User: The target is shikimate dehydrogenase (NADP(+)) from Bacillota.

Target sequence: MNNFCLIGYPLGHSMSPIIHKELFKIKNIDASYNLNEIAPENLKIEYKKLKKLDGFNVTIPHKTGIIPMLDGLSQRAQLFGAVNTVKIENGKATGHNTDCFGFLRALEMAEIDLGGKVLLCGSGGVSRMFAFESILAGADLTIAVRDSSMPAANLIKSEIKDKLDKQAKVVKLGDVEGEFDLLINGTPVGMFPKVDASVLPKEKVQKCKAVFDAVYNPQETLILKYAKEAGIKYSNGLSMLVWQAAVAQEIWFDTEFTMDDIKKVLKITQEEMEKI

Starting minibinder: MKLTKKEIKELKEILAEAKKKGMSLADYVLKNPEKASKKLRRRLDYVLPDKLKEYVEKLLKEN

Folding the sequences together gives this model.
């Protein structure tokens, strides 16, 4: 029997146990996946117990703080300075980041290309990952933020230059002009309970060829309603959430999930969310 | 993992080019995403940087 958990603080609600349970069923894997709420001051002490597992996932606030305890990092985990997945094998703990692969696979599932003109709204941790992945895909990247977030956006731009020798543009949200191949909402704008909000006005959203919203509650945010209304390709963040869990199991078990596998799990996850 | 003929060629070229440029294999793969199929690229991205060359060489021997 394989034993896994999710660590974070606090860990109120998480779809991760439901998602991982359905993925284990697809592969006929005998495994457990539990929530393990660990305060930051207890992480070092609790790590001795975590190392006895087969692996674990990491969320806020531990994605960076876990790194010094690990025996190795994937290249993406090093690039982002953040780990969401730990594999334990032969007493060695290795850190990975599957959030990026969740994003890339979600776009693939929605038939959305990443390599063109990309508009990214936001400058938080998930937006930083979207920015890096956009640049790695060859995108012409514009990062758009409110005035108070300009320093954070400019730090992302600087890091892209320093680490990847690439350029990104940074603008204020009010100054966004023109057409884009992909609009990414990397902000919490439109998330429950403030559902009557969009990070950009309808007319600017509808100039884009595709929209990805990192928000998944509600499953159809106002920005996605704008995309649907104009017949534009779109996706919410629920497929990213399911794919990042699937990739964690691909790493843990050296296995592969198909698009059809993930469509089944996504449907179950959508249905479970509607019950809440 | 079973490789197609195309994937075998891609891996051999990636190894040769990384060596020629004096880059680690991990850095080369990161900066040249078009050099492999999406499926092969994803599997390479899961492997730790210091184990990637050994992993690729093992794949080539097994195919």
């Amino acid at each position: 029997m394989n034993n896994f958990c999710l660590i974070g603080y606090p860990l109120g609600h998480s779809m991760s146990p439901i998602i991982h349970k359905e993925l284990f069923k697809i592969k006929n894997i005998d495994a457990s996946y539990n929530l393990n709420e660990i305060a930051p001051e207890n992480l070092k002490i609790e790590y001795k117990k975590l190392k006895k597992l087969d692996g674990f996932n990491v969320t806020i606030p531990h994605k960076t703080g876990i790194i010094p305890m690990l025996d190795g990092l994937s290249q993406r985990a090093q690039l982002f300075g953040a780990v969401n997945t730990v594999k334990i094998e032969n007493g060695k703990a290795t850190g990975h980041n599957t959030d990026c692969f969740g994003f890339l696979r979600a776009l693939e599932m929605a038939e959305i290309d990443l390599g063109g003109k990309v508009l990214l709204c936001g400058s938080g941790g998930v937006s930083r990952m979207f920015a890096f992945e956009s640049i790695l895909a060859g995108a012409d990247l514009t990062i758009a933020v409110r005035d108070s977030s300009m320093p954070a956006a400019n730090l992302i731009k600087s890091e892209i230059k320093d680490k990847l020798d690439k350029q990104a543009k940074v603008v204020k949200l009010g100054d966004v002009e023109g057409e884009f191949d992909l609009l990414i909402n990397g902000t919490p704008v439109g998330m429950f309970p403030k559902v009557d909000a969009s990070v950009l006005p309808k007319e600017k959203v509808q100039k884009c060829k595709a929209v990805f919203d990192a928000v998944y509650n509600p499953q159809e945010t106002l920005i996605l309603k704008y995309a649907k209304e104009a017949g534009i390709k779109y996706s919410n963040g629920l497929s990213m959430l399911v794919w990042q869990a699937a990739v964690a199991q691909e790493i843990w078990f050296d296995t592969e999930f198909t698009m059809d596998d993930i469509k089944k799990v996504l449907k179950i996850t959508q249905e479970e969310m509607e019950k809440i | 993992m079973k490789l197609t003929k195309k994937e075998i060629k891609e891996l051999k070229e990636i190894l040769a080019e990384a060596k020629k440029k004096g880059m680690s294999l991990a850095d080369y793969v990161l900066k040249n995403p078009e050099k492999a199929s999406k499926k092969l690229r994803r599997r390479l991205d899961y492997v730790l940087p210091d184990k990637l060359k050994e992993y690729v060489e093992k794949l080539l021997k097994e195919n």

Model: Every structure and effect here is a computer prediction, with nothing measured in a lab.

User: What does K39I + R42V do to the binder?

Model: In binder helix 3, Lys39 forms a salt bridge with target Glu256, while Arg42 pairs with Glu108 and lies against Arg105. The variant is predicted to weaken binding greatly. No reliable complex emerges, probably because hydrophobic side chains cannot replace those charge pairs.

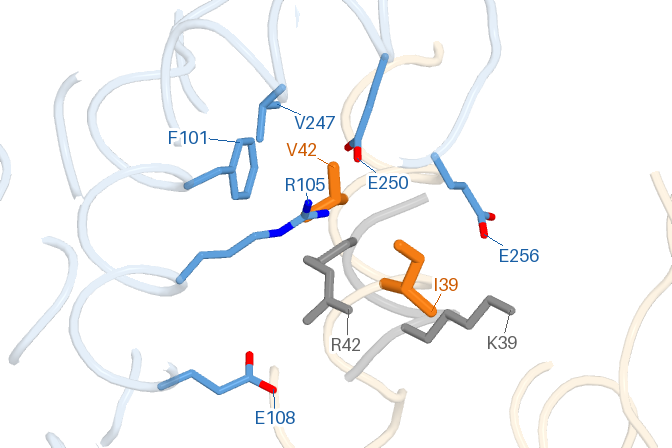
R42V and K39I near Arg105, Glu108 and Glu256, with old side chains gray, new ones orange and target residues blue. Throughout, dashed lines are the polar contacts of just the one model drawn; the text counts only contacts that most of the models share.

User: What about L30Y + Y46M?

Model: Leu30, in binder helix 2, touches target Gln75 and Leu136. Tyr46, in helix 3, rests on target Phe101, Val247 and Ile251 and hydrogen-bonds to Glu250. Predicted binding is far weaker, with no settled placement. Methionine lacks tyrosine's ring and hydroxyl, though crowding at position 30 could also matter.

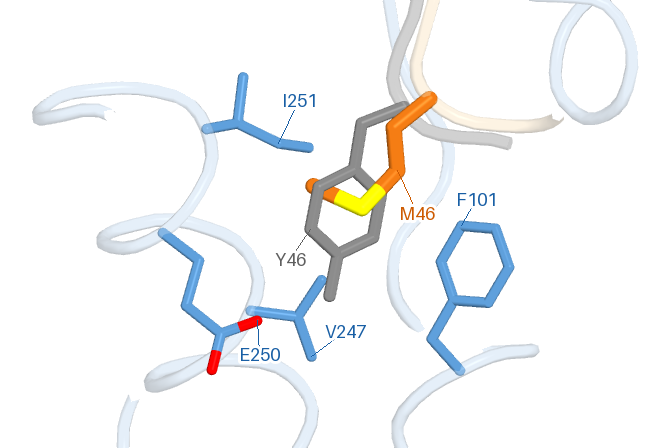
Y46M among target Phe101, Val247, Glu250 and Ile251.

User: And R42D + L48Y?

Model: Binder Arg42 pairs with target Glu108, and the loop residue Leu48 contacts target Gly72 and Thr94. These mutations are predicted to weaken binding sharply, leaving the pose uncertain. Aspartate may repel Glu108, and tyrosine may be too bulky.

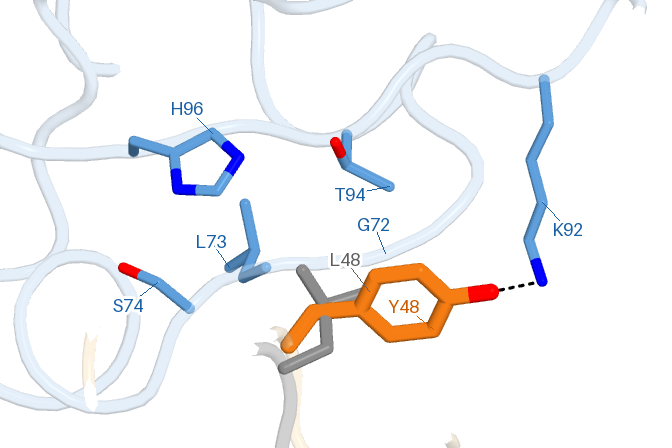
L48Y near target Gly72, Leu73 and Thr94.

User: How does K39Y + P49I fare?

Model: Binder Lys39 pairs with target Glu256, while Pro49, in helix 4, sits against target Ser74 and Gln75. Much weaker binding is expected. The binder finds no clear position, perhaps from losing both a charge and proline's rigidity.

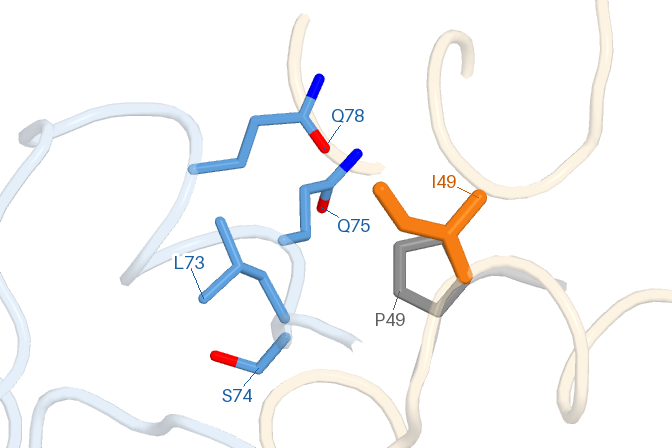
P49I beside target Ser74 and Gln75.

User: What happens with R42K + L52I?

Model: Binder Arg42 meets target Arg105 and Glu108, while Leu52, in helix 4, has no lasting target contact. Though conservative, the pair is predicted to weaken binding severely. There is no dependable pose to explain why.

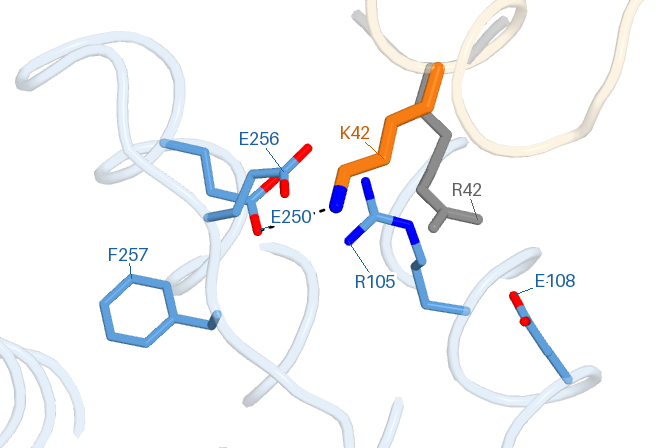
R42K near target Arg105 and Glu108.

User: And R43F + Y46Q?

Model: Arg43, in binder helix 3, pairs with target Asp254 and hydrogen-bonds to the Thr255 backbone, and Tyr46 covers the target's hydrophobic patch around Phe101. Modelled binding weakens drastically, and no convincing complex forms. Phenylalanine cannot make those polar bonds, and glutamine probably covers the patch poorly.

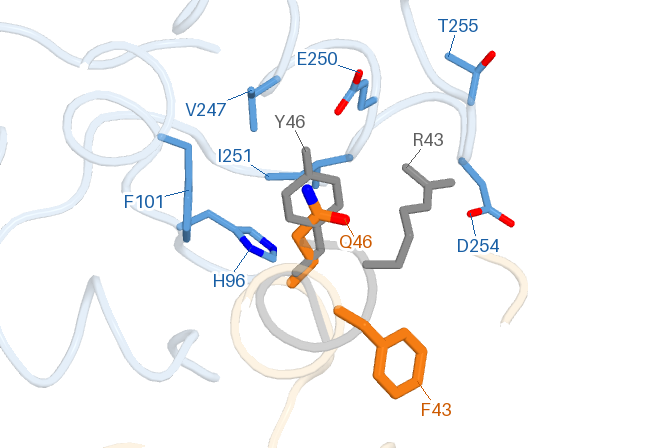
Y46Q and R43F near target Phe101, Ile251 and Asp254.

User: What about R42K + R43F?

Model: These binder arginines pair with target Glu108 and Asp254, respectively. Replacing them is predicted to weaken binding greatly. The placement is unresolved, plausibly because this acidic surface favors arginine's reach and hydrogen bonding.

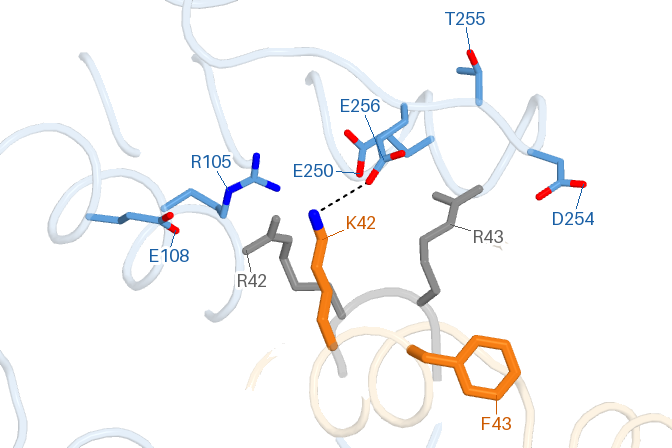
R42K and R43F near target Glu108, Asp254 and Thr255.

User: How about K39R + R42S?

Model: Binder Lys39 pairs with target Glu256, and Arg42 with Glu108, close to the target's positive Arg105. This variant is predicted to strengthen binding and becomes the baseline. Arg39 keeps the salt bridge, and Ser42 touches target Phe101. Binder Arg43 gains a bridge to target Glu250, and binder Asp45 now packs against target Arg76 and hydrogen-bonds to its backbone. Helix 3 may sit better, but neither mutation can be credited alone.

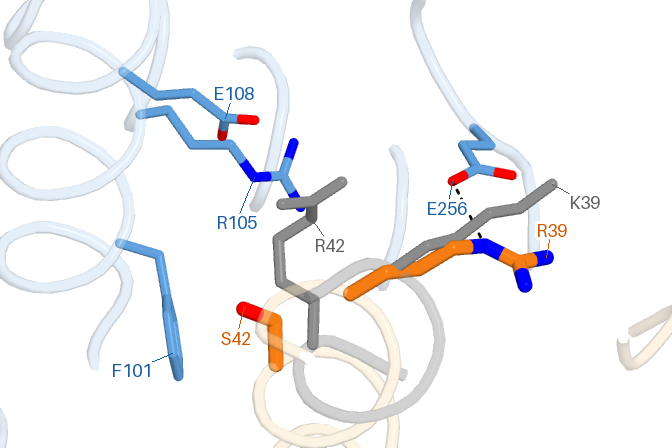
R42S and K39R near target Phe101, Arg105 and Glu256.

User: What does D27L + R39S do?

Model: Asp27, in binder helix 2, hydrogen-bonds to target Gln75, and Arg39 pairs with target Glu256. The prediction is much weaker binding than the baseline's, without a trustworthy pose. Losing both polar links is a likely cause.

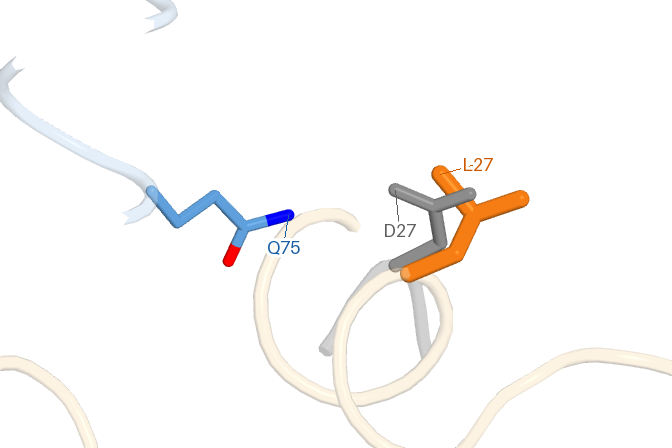
D27L beside target Gln75, with the variant overlaid on the baseline's pose.

User: And R43K + Y46Q?

Model: Binder Arg43 holds target Glu250, Asp254 and Thr255, while Tyr46 covers the hydrophobic patch and hydrogen-bonds to target Arg105 and Glu250. Binding is predicted to weaken steeply. Lys43 keeps the Thr255 bond and touches Glu256 but loses the salt bridges. Gln46 retains Phe101 and Ile251 and gains a backbone hydrogen bond to target His96, yet loses Arg105, Val247 and Glu250. The smaller side chains seem unable to span this site.

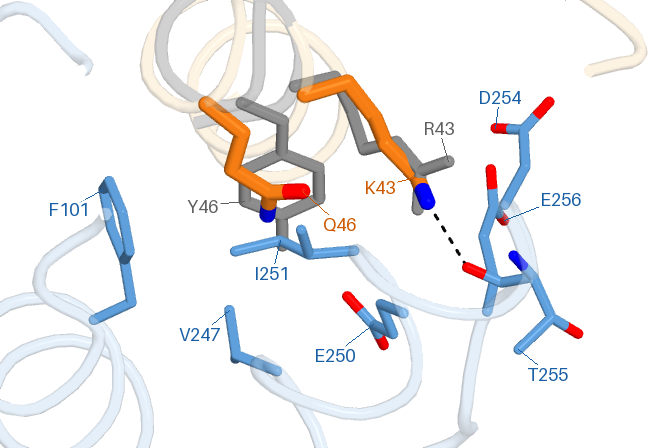
Y46Q and R43K near target Phe101, Glu250 and Asp254.

User: What about A26S + R43V?

Model: The backbone of Ala26, in binder helix 2, hydrogen-bonds to target Gln75, and Arg43 bridges target Glu250 and Asp254. Computed binding is far weaker, with no clear docking. Valine's inability to pair with those acids may explain it.

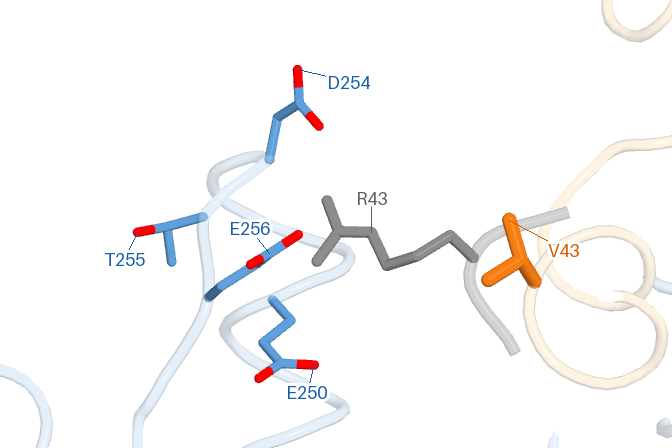
R43V near target Glu250, Asp254 and Thr255.

User: How does A26E + P49V do?

Model: Binder Ala26 and Pro49 both contact target Gln75, and Pro49 also meets Ser74. The pair is predicted to weaken binding markedly. Glu26 keeps the backbone bond, while Val49 trades Ser74 for a backbone bond with target Leu73. Binder Asp27 loses Gln75, suggesting a disturbed fit there.

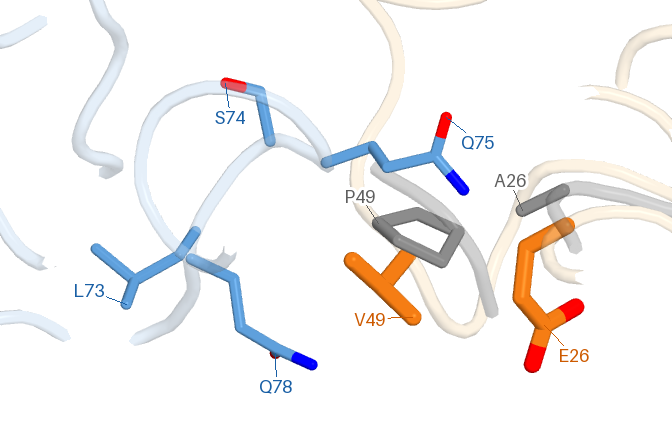
P49V and A26E near target Leu73, Ser74 and Gln75.

User: And R41K + L48R?

Model: Arg41, in binder helix 3, has no persistent target contact, and Leu48 lies against target Gly72, Leu73 and Thr94. A large loss of binding is predicted. Lys41 sits near target Arg76, Arg48 loses Leu73, and binder Arg43 loses its bridge to target Glu250. Charge repulsion and poorer packing could both contribute.

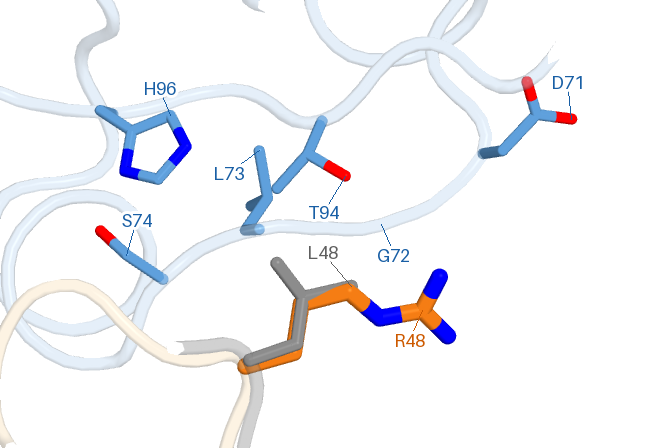
L48R near target Gly72, Leu73 and Thr94.

User: What happens with D45Y + N63Q?

Model: Asp45, in binder helix 3, contacts target Arg76 and Phe101, while the terminal Asn63 has no steady partner. This is predicted to weaken binding greatly, and the pose becomes unreliable. A small acid probably suits Arg76 better than a bulky ring does.

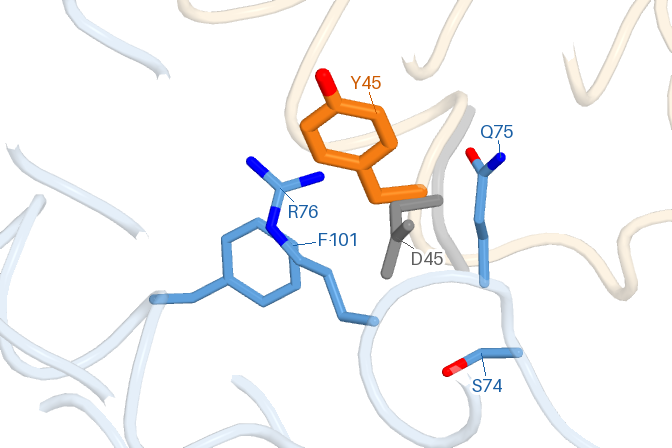
D45Y near target Arg76 and Phe101, with the variant overlaid on the baseline's pose.

User: How about R43Q + L48R?

Model: Binder Arg43 pairs with target Glu250 and Asp254, and Leu48 touches target Gly72, Leu73 and Thr94. Expected binding falls sharply. Gln43 only grazes Glu250, Thr255 and Glu256, and Arg48 keeps just Thr94, so both anchors appear loosened.

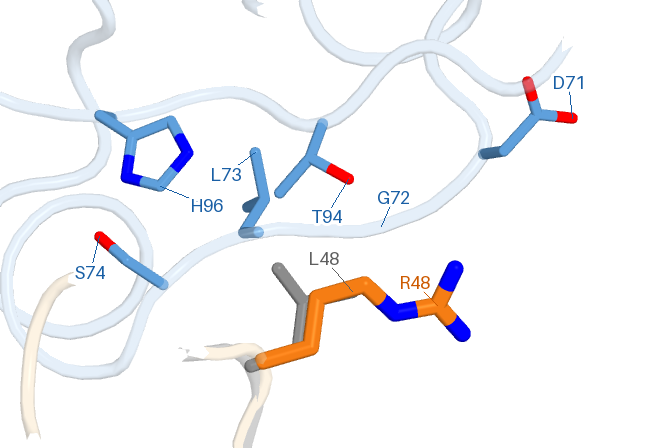
L48R beside target Gly72, Leu73 and Thr94.

User: And S42R + L59V?

Model: Binder Ser42 touches target Phe101, while Leu59, in helix 4, makes no stable target contact. The variant is predicted to strengthen binding greatly and becomes the baseline. Arg42 lies against target Phe101 and Arg105 despite the like charge, and Val59 still has no steady partner. Binder Arg43 gains contact with target Glu256, while Tyr46 loses its bond to Arg105. Arginine's longer chain may pack better, though an indirect effect of Val59 is also possible.

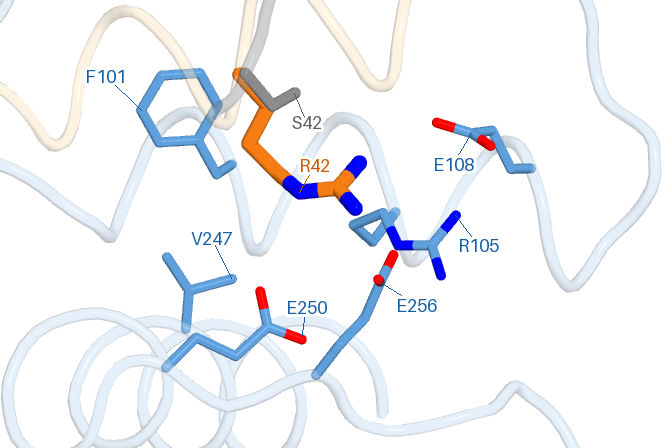
S42R near target Phe101, Arg105 and Glu108.

User: What does D45Y + L48Q do?

Model: Binder Asp45 hydrogen-bonds to the target's Arg76 backbone, and Leu48 rests on target Gly72, Leu73 and Thr94. Binding is predicted to be much weaker. Tyr45 touches Gln75, Arg76 and Phe101 without that bond, while Gln48 keeps its neighbors and hydrogen-bonds to Thr94. Binder Ala26, Asp27 and Leu30 all lose target Gln75, perhaps displaced by the tyrosine.

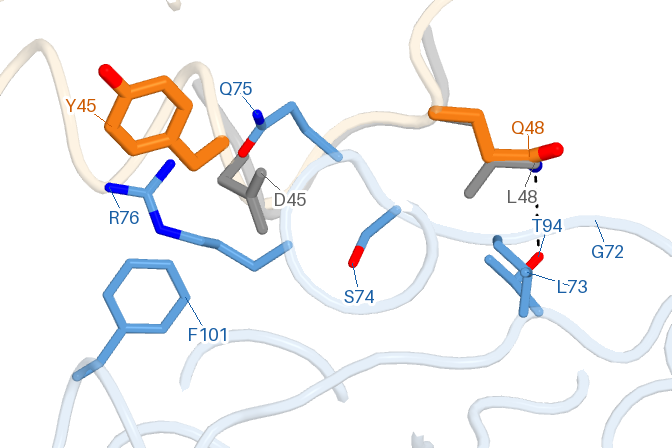
L48Q and D45Y near target Gln75, Arg76 and Thr94.

User: What about R39F + R43F?

Model: Binder Arg39 pairs with target Glu256, and Arg43 with Glu250 and Asp254. The swap is predicted to weaken binding severely. No credible complex remains, probably because aromatic rings leave those acids unpaired.

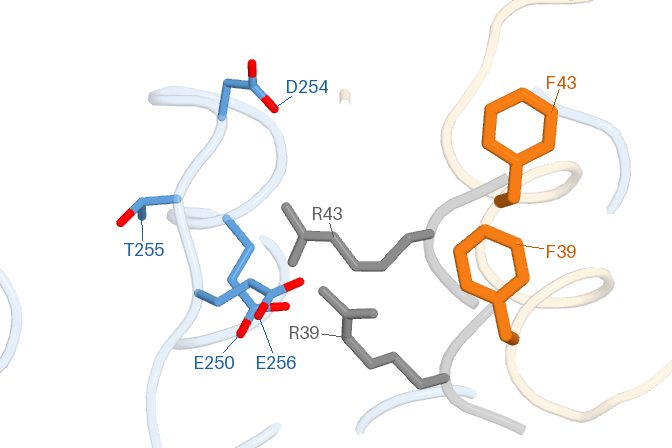
R43F and R39F near target Glu250, Asp254 and Glu256.

User: Which design comes out best overall?

Model: It is the starting binder with K39R + L59V, position 42 having returned to arginine. Its predicted binding is far stronger than the start's, with a confidently modelled interface.

Final sequence: MKLTKKEIKELKEILAEAKKKGMSLADYVLKNPEKASKRLRRRLDYVLPDKLKEYVEKVLKEN

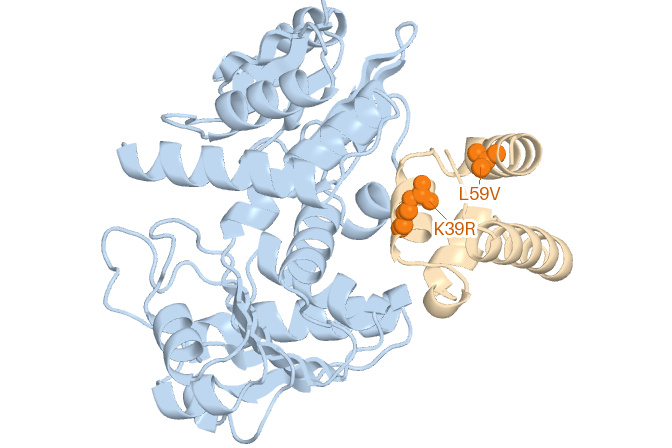
The final complex, with the target pale blue, the binder pale orange and side chains that differ from the start as orange spheres.

User: What does this target want from a binder?

Model: The predictions favor arginines at binder positions 39 and 43, facing target Glu250, Asp254 and Glu256, and Tyr46 packing against target Val247 and Ile251 while hydrogen-bonding to Glu250. The best design has Arg42 against target Phe101 and Arg105, although serine is tolerated alongside Arg39.

They also favor a small acid at 45 beside target Arg76, leucine at 48 against target Gly72, Leu73 and Thr94, and binder Ala26, Asp27, Leu30 and Pro49 around target Gln75.

They disfavor variants with an uncharged residue at 39, a replacement for Arg43 or Tyr46, lysine at 42, tyrosine at 45, or a bulky or polar residue at 48. Because the mutations come in pairs, each single-position preference remains an inference.